The target is a CopG family ribbon-helix-helix protein from Halorientalis brevis.

Target sequence: MESPDRTQRVTVRVPENLLDEYDDVCDDRGVSRSEAIRNHMQQTIEDCEMTTRQMPADDDLSTAYRALLRITKGGGWVQRDRACGYLAQQLPDIDKSNAYGLLIKPLRQMGYLRQQVSDDGRHISLKVRA

Starting minibinder sequence: SESERRREMAAIVRLFKSILDDGDFADFLYEFSKETGTSIKELLKFLPKKEARKMKILAIANAIADAAAAGISPADFSPADYNADFDDDDFDDD

Predicted complex (target, then binder):
């Protein structure tokens, strides 16, 4: 017996100023609020499916780890400068200069990342552990 | 004796270099430098020149990044312990 796919309505309370700012961002990107929220939900599911590790308890560290899993397609090597730039795009109050100290270093110390310098000394790379 | 202490420090530095990744080793050097009163530059002399150069690059990058996270301007940061000439060794093969 087949069941049709169904959608559910979800209602949340949000501060008005947050919603207004979110709508402005969505307008700048050319997407509806609902589409942006659905895309975020899907991305969160996909990020968490990339690893069996427990996510960090801190929300910013969890967001950073998921972002790093995403750019390494479920784990692997990425240059540290590229990782810092990507994290600056993903989190507020993060720019390329502070991403290492605020996000990458704690994640490395907690065992989510390893760090190596290339043999020629020209690149610092991170291993994102899945 | 001072000779024995120096030999012990070298053994410790080389041991941790063999078991830690580069990031954890850089953290170790910072703490070991504070505990022993020996500069990171001096501790790196216990490693082969190629490895010491690699670790200098990482240590400088980490120090700059840590200062930025703490809100310290790069202009106020003094990398004197990290100043090194990378172009004067005999391993410049070309």
């Amino acid at each position: 017996m087949e069941s049709p796919d169904r959608t559910q309505r979800v209602t949340v309370r949000v501060p008005e100023n947050l919603l207004d700012e979110y709508d402005d961002v969505c307008d700048d990107r050319g997407v509806s609020r609902s589409e942006a929220i659905r895309n975020h939900m899907q991305q969160t599911i996909e990020d968490c499916e990339m690893t069996t590790r427990q996510m960090p308890a801190d929300d910013d560290l969890s967001t950073a780890y998921r972002a790093l899993l995403r750019i390494t397609k479920g784990g692997g090597w990425v240059q540290r400068d590229r990782a810092c730039g990507y994290l600056a795009q993903q989190l507020p109050d993060i720019d390329k200069s502070n991403a290492y100290g605020l996000l990458i270093k704690p994640l490395r110390q907690m065992g989510y990342l390893r760090q190596q310098v290339s043999d020629d000394g020209r690149h610092i790379s991170l291993k994102v552990r899945a | 004796s001072e000779s024995e202490r120096r030999r012990e420090m070298a053994a410790i530095v080389r041991l941790f270099k063999s078991i830690l990744d580069d990031g954890d080793f850089a953290d170790f050097l910072y703490e070991f430098s504070k505990e022993t009163g020996t500069s990171i530059k001096e501790l790196l002399k216990f490693l082969p020149k190629k490895e010491a150069r690699k670790m200098k690059i990482l240590a400088i990058a980490n120090a700059i990044a840590d200062a930025a996270a703490a809100g310290i301007s790069p202009a106020d940061f003094s990398p004197a312990d990290y100043n090194a000439d990378f172009d004067d060794d005999d391993f410049d093969d070309d």

Every structure and binding outcome described here comes from computation, not from experiment.

## Candidate 1: Leu58→Val

Leu58, in the binder's fourth helix, packs against the target's strand residues Gln115, Val117 and Ile124. Shortening it to valine gives a large predicted loss, and the starting design remains the parent sequence. The complex cannot be modelled reliably. Valine is also hydrophobic, but it probably lacks the reach to cover this patch.

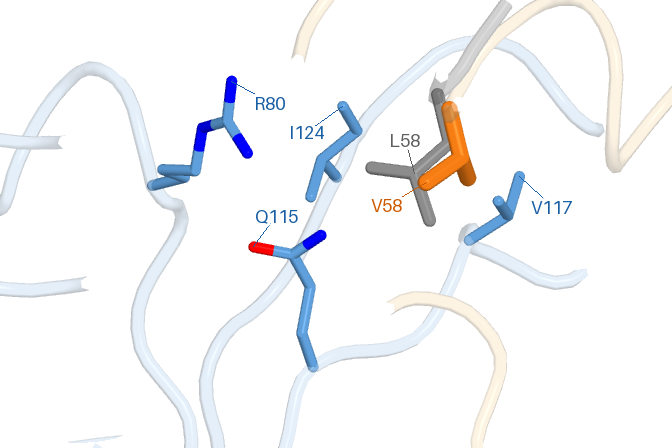
Leu58→Val, with the old side chain in gray, the new one in orange, and target residues Arg80, Gln115, Val117 and Ile124 in blue. Dashes in these pictures mark polar contacts in a single prediction; a bond that most other predictions lack is treated as absent in the text.

## Candidate 2: Ala65→Ile

Further along helix 4, Ala65 rests against the target's Tyr100. With isoleucine here, predicted affinity decreases, and the mutation is dropped. No dependable binding arrangement emerges. A branched side chain may be too bulky where the binder's helix passes close to the tyrosine.

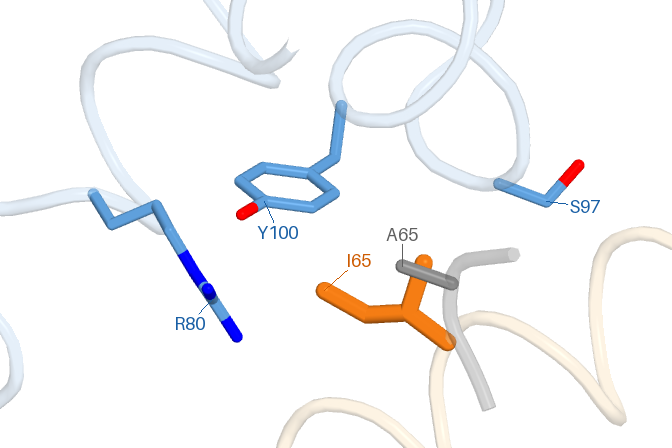
Ala65→Ile beside target residues Arg80, Ser97 and Tyr100.

## Candidate 3: Asp22→Gln/Asp24→Glu

Both positions lie in binder helix 2. Asp22 makes a backbone-to-backbone hydrogen bond with the target's Gln115, packs against Gln116 and hydrogen-bonds to the backbone of Val117. Asp24 forms a salt bridge with the target's Arg108.

The candidate comes out far behind in the prediction and is discarded. Its placement on the target is uncertain. Longer side chains may upset the short-range polar geometry, although neither mutation can be blamed individually.

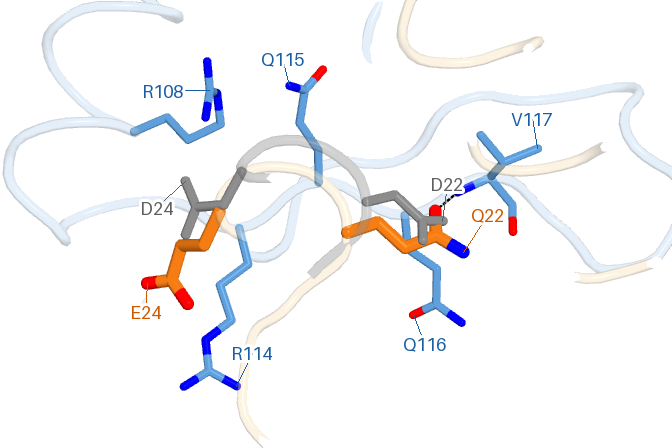
Asp22→Gln/Asp24→Glu with target residues Arg108, Arg114, Gln115, Gln116 and Val117.

## Candidate 4: Asp24→Asn/Ile64→Lys

Asparagine removes the charge with which Asp24 pairs with the target's Arg108. Ile64, in binder helix 4, has no consistent contact with the target. Together the mutations are predicted to boost binding, and both enter the parent sequence.

Asn24 holds Arg108 through a hydrogen bond, while Lys64 makes no lasting contact. The binder's Arg53 gains a hydrogen bond to the backbone of the target's Asp120, and Leu58 loses touch with the target's Gln115. These changes do not clearly explain the gain or show which mutation supplies it.

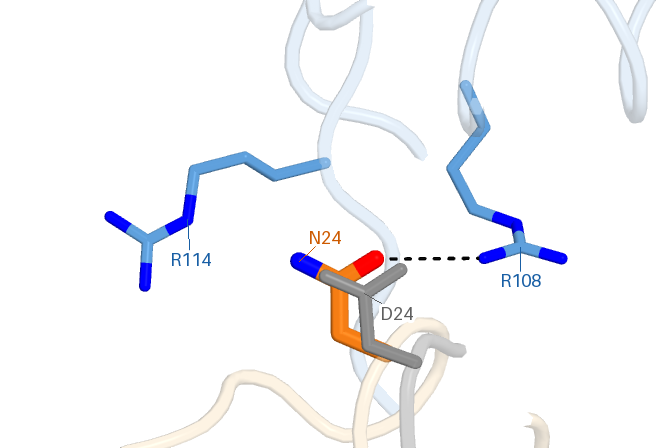
Asp24→Asn near target residues Arg108 and Arg114.

## Candidate 5: Leu58→Val

The valine mutation returns in the new parent sequence, where Leu58 packs against the target's Val117 and Ile124. Predicted affinity decreases sharply, so leucine stays. Again the binder finds no well-defined position. The same result in both backgrounds strengthens the inference that this patch needs leucine's length.

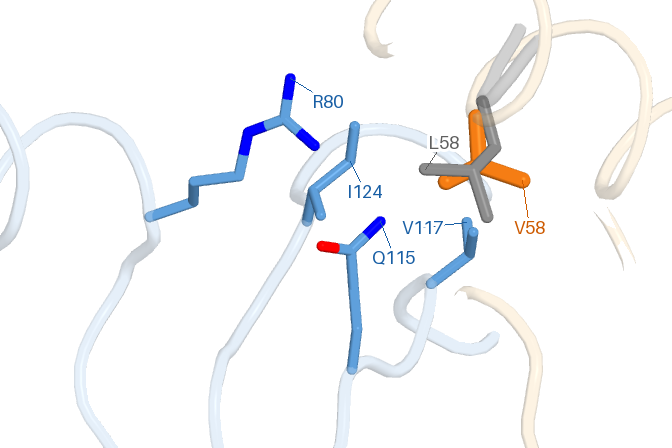
Leu58→Val facing target residues Arg80, Gln115, Val117 and Ile124.

## Candidate 6: Asp21→Tyr/Asp93→Arg

Asp21, in the loop before binder helix 2, lies against the target's Arg114 and hydrogen-bonds to the backbone of Gln115. Asp93, in the binder's tail, has no regular partner on the target. The result is a large predicted loss, and neither mutation is kept.

Tyr21 packs against Arg114 and hydrogen-bonds to it, but the bond to Gln115 disappears; Arg93 stays out of the interface. Also lost are the backbone bond from binder Asp22 to target Gln115, the salt bridge from binder Asp66 to target Lys105, and the packing of binder Ala69 on target Leu102. The ring may displace the binder, though the charge reversal in the tail could contribute.

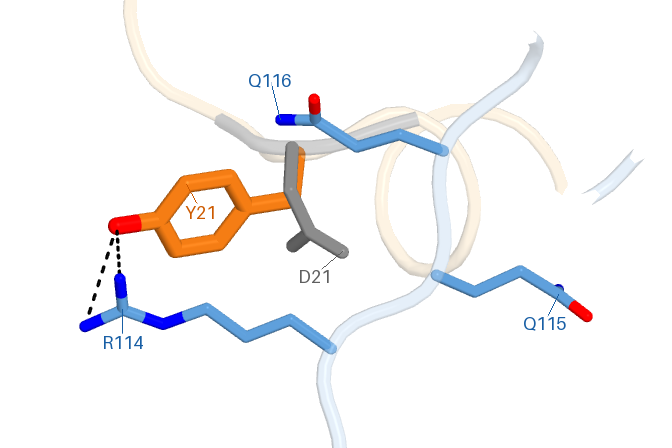
Asp21→Tyr alongside target residues Arg114, Gln115 and Gln116.

## Candidate 7: Asn24→Asp/Ile57→Val

Asn24, hydrogen-bonded to the target's Arg108, reverts to aspartate. Ile57, in binder helix 4, packs against Gly121 in a target loop. This pair comes out ahead in the prediction and is carried forward alongside Lys64.

Asp24 restores the salt bridge with Arg108, and Val57 packs against the target's Ile124 instead of Gly121. The binder's Asp21 gains a salt bridge with the target's Arg114, while binder Arg53 gives up its bond to target Asp120. Better charge pairing and a more hydrophobic partner for position 57 are both plausible causes, and their effects cannot be separated.

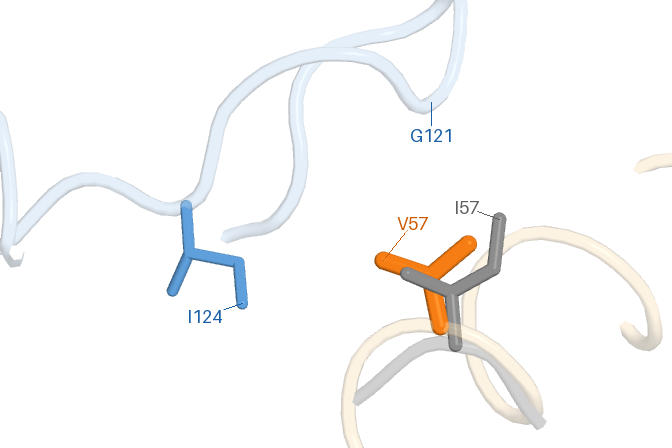
Ile57→Val with target residues Gly121 and Ile124.

## Candidate 8: Leu58→Tyr/Asp66→Glu

In binder helix 4, Leu58 contacts the target's Val117 and Ile124, and Asp66 forms a salt bridge with the target's Lys105. Enlarging both is predicted to diminish binding greatly, leaving the parent sequence unchanged. The model offers no trustworthy complex. Glutamate preserves the charge, so the tyrosine ring is the likelier problem, but this pair alone cannot establish that.

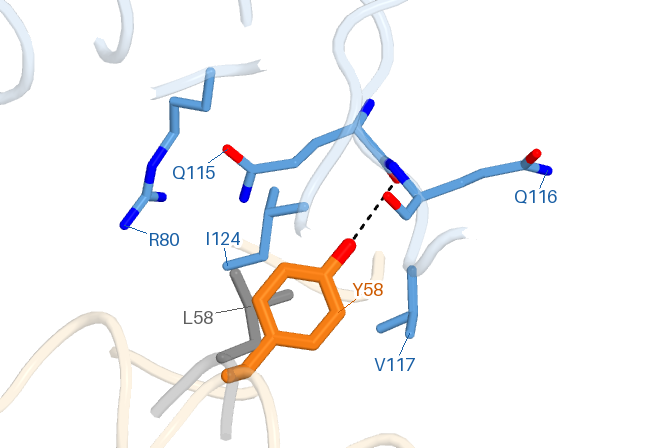
Leu58→Tyr among target residues Arg80, Gln115, Gln116, Val117 and Ile124.

## Candidate 9: Leu58→Tyr

Here tyrosine alone replaces the leucine that sits against the target's Val117 and Ile124. A large predicted loss follows, and the mutation is rejected. The binding mode is again unresolved.

Tyrosine is thus sufficient for a loss, which leaves the effect of glutamate at binder position 66 unknown. Taken with valine, it suggests that the patch selects for shape, with valine too short and tyrosine too broad and rigid.

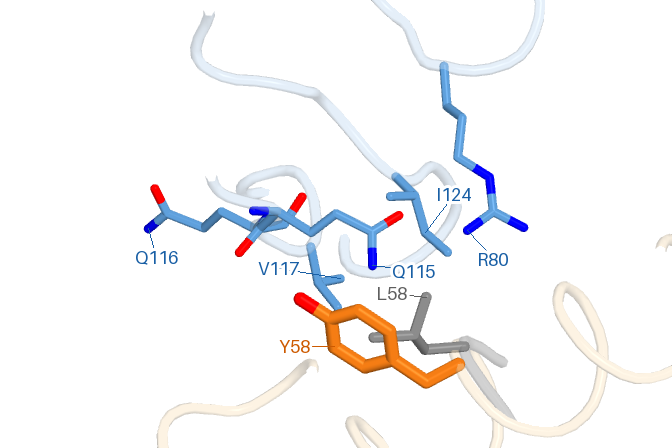
Leu58→Tyr as a single mutation, with target residues Arg80, Gln115, Gln116, Val117 and Ile124.

## Candidate 10: Asp27→His/Asp66→Gln

Asp27, in binder helix 2, forms a salt bridge with the target's Arg108, as Asp66 does with Lys105. Replacing both acids puts the candidate far behind in the prediction, and the aspartates are retained. No convincing docked structure results. Histidine and glutamine can form hydrogen bonds but lack negative charge, so weaker attraction to this basic target helix is a likely cause.

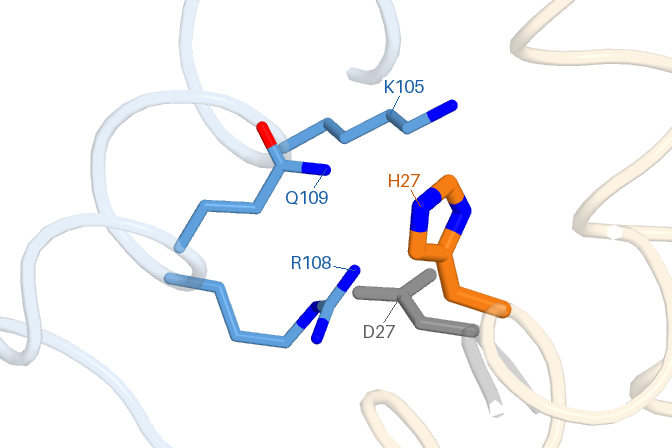
Asp27→His, with the variant laid onto the earlier design's pose, near target residues Lys105, Arg108 and Gln109.

## Candidate 11: Ala61→Asp/Ala65→Tyr

These alanines lie a turn apart in binder helix 4. The backbone of Ala61 hydrogen-bonds to the target's Arg80, and Ala65 touches the target's Tyr100. Predicted affinity decreases steeply, and both alanines stay.

Asp61 forms a salt bridge with Arg80 and lies against the target's Ile124, while Tyr65 packs against the target's Arg80, Ser97 and Tyr100. However, the backbone bond to Arg80 is gone, and binder Lys54 no longer packs against target Asp119. Despite their new contacts, the larger side chains may prop the helix away from the target or place a charge too near a hydrophobic surface.

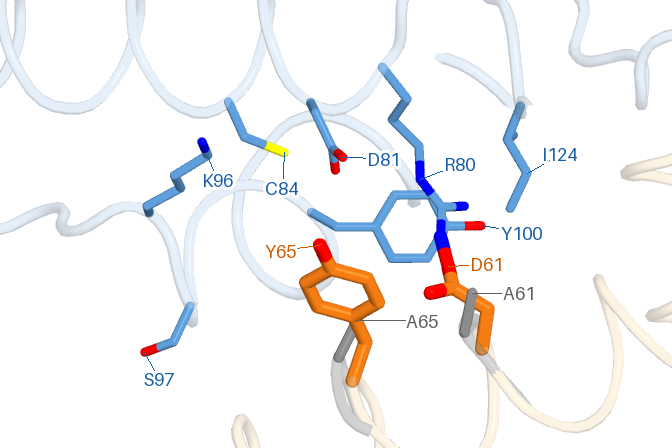
Ala61→Asp/Ala65→Tyr with target residues including Arg80, Ser97, Tyr100 and Ile124.

## Candidate 12: Asp22→Leu/Asp27→Gln

The binder's Asp22 is anchored along the target strand from Gln115 to Val117, and Asp27 pairs with the target's Arg108. These mutations are predicted to diminish binding severely and are set aside. The binder cannot be positioned with any certainty. Leucine's side chain cannot hydrogen-bond to the strand, and glutamine cannot form a salt bridge; either deficit could account for the result.

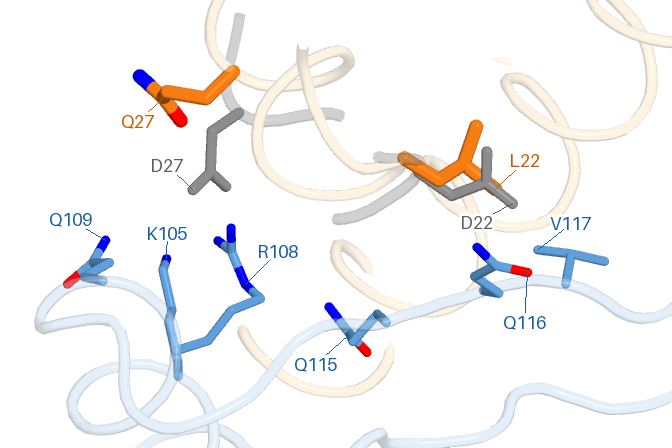
Asp22→Leu/Asp27→Gln with target residues Lys105, Arg108, Gln109, Gln115, Gln116 and Val117.

## Candidate 13: Ala65→Gly

Glycine removes the methyl group with which the binder's Ala65 meets the target's Tyr100. The mutation brings a predicted gain and joins the parent sequence.

Gly65 only grazes the target's Ser97, Tyr100 and Gly101, but its neighbours engage more fully. Binder Asn62 gains a hydrogen bond to target Tyr100, binder Ala68 reaches target Asn98, and binder Leu58 recovers its contact with target Gln115. Although glycine usually destabilizes a helix, here it probably lets the helix settle closer, which also fits the predicted losses in candidates with isoleucine or tyrosine at this position.

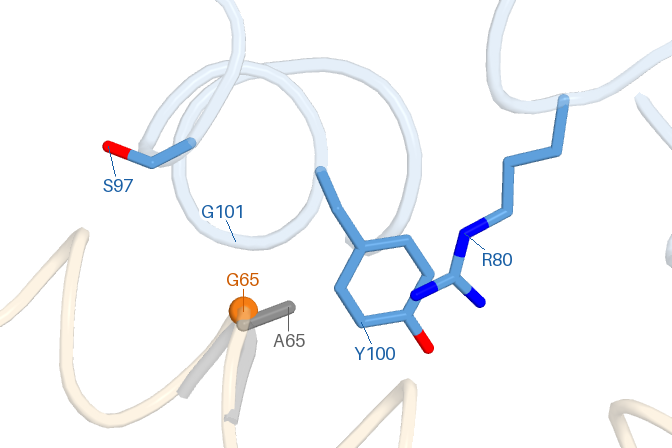
Ala65→Gly opposite target residues Arg80, Ser97, Tyr100 and Gly101.

## Candidate 14: Asn62→Phe/Ala68→Ser

In binder helix 4, Asn62 hydrogen-bonds to the target's Arg80 and Tyr100 and also packs against the tyrosine. Ala68 nestles against the target's Ser97 and Asn98. The pair produces a large predicted loss and is not adopted. The structure of the complex remains in doubt. Phenylalanine adds bulk and cannot reproduce the amide's hydrogen bonds, making it the stronger suspect, although serine is not tested alone.

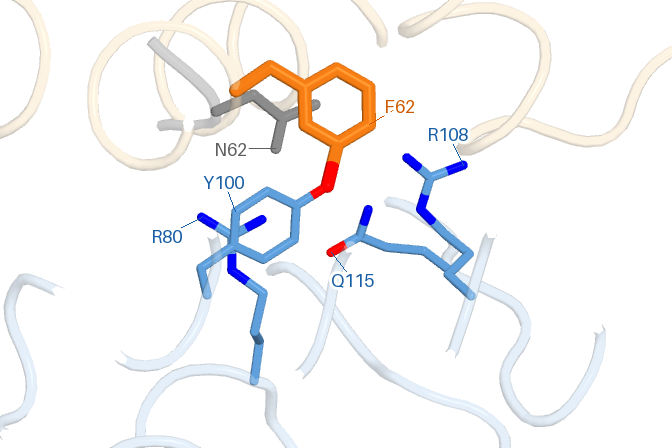
Asn62→Phe with target residues Arg80, Tyr100, Arg108 and Gln115.

## Candidate 15: Lys54→Ile/Ala69→Val

Lys54, in binder helix 4, packs against the target's Val117 and forms a salt bridge with Asp119. Ala69, further along the helix, contacts the target's Gly101 and Leu102. With both mutations the design falls far behind in the prediction, so the parent sequence stands.

Ile54 still touches Val117 but forfeits the salt bridge, and Val69 keeps the same partners as alanine. The missing charge pair is the clearest explanation, though valine may also crowd the target helix.

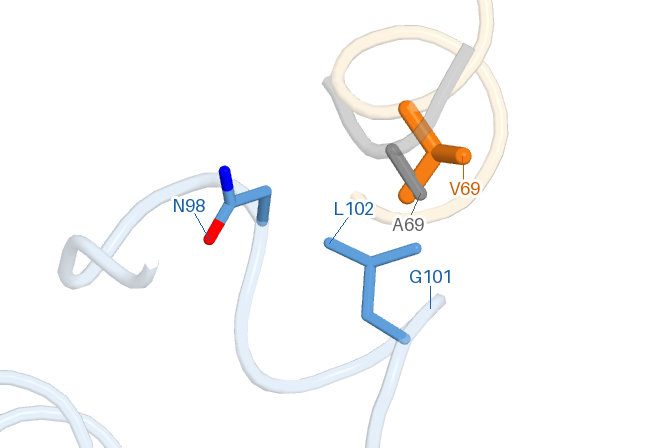
Ala69→Val against target residues Asn98, Gly101 and Leu102.

## Candidate 16: Gly23→Asp

Gly23, in binder helix 2, uses its backbone to hydrogen-bond with the target's Arg108 and with the backbone of Gln115. Aspartate here is predicted to diminish binding, and glycine is retained.

Asp23 forms salt bridges with the target's Arg108 and Arg114, hydrogen-bonds to Gln115 and packs against each. Yet the original backbone bonds of position 23 disappear, binder Asp21 loses its packing on Arg114 and its bond to Gln115, and binder Asp22 loses its backbone bond to Gln115. The added side chain appears to pry this segment off the target strand, at a cost that outweighs the new charge pairs.

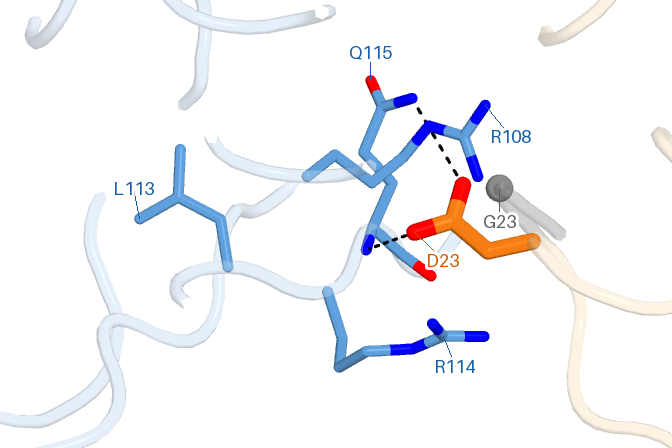
Gly23→Asp among target residues Arg108, Leu113, Arg114 and Gln115.

## What the predictions favor

The best design is candidate 13, which carries Ile57→Val/Ile64→Lys/Ala65→Gly relative to the start. It comes out far ahead of the starting design in the prediction, and its interface is modelled with confidence.

Final sequence: SESERRREMAAIVRLFKSILDDGDFADFLYEFSKETGTSIKELLKFLPKKEARKMKVLAIANAKGDAAAAGISPADFSPADYNADFDDDDFDDD

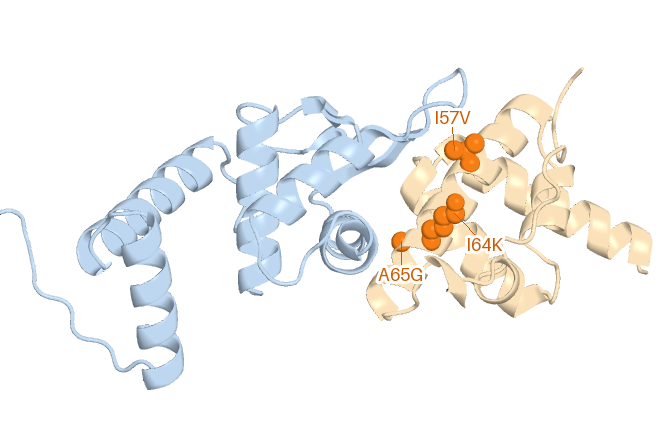
The final complex, with the target in pale blue, the binder in pale orange, and side chains that differ from the start as orange spheres.

The predictions favor a binder whose Asp21, Asp22 and Gly23 lie close along the target strand from Arg114 to Val117, with no side chain at position 23 to disturb the backbone hydrogen bonds. They also favor complementary charges: binder Asp24 and Asp27 against target Arg108, binder Asp66 against target Lys105, and binder Lys54 against target Asp119. Support for these pairs comes from combined mutations, and position 24 also accepts asparagine.

On binder helix 4, the preference is for leucine at position 58 over the target's Gln115, Val117 and Ile124, with Val57 beside it, and for a compact hydrogen-bonding residue, Asn62, toward the target's Arg80 and Tyr100. The surrounding face does best when small, with glycine at position 65 and, on less direct evidence, alanine at positions 61, 68 and 69. Lys64 has no demonstrated role at the interface.

The changes to avoid are shortening Leu58 or making it aromatic, removing the paired charges at positions 27, 54 and 66, and adding bulk where the backbones approach each other. Against this target, the predictions favor a close fit over extra side-chain contacts.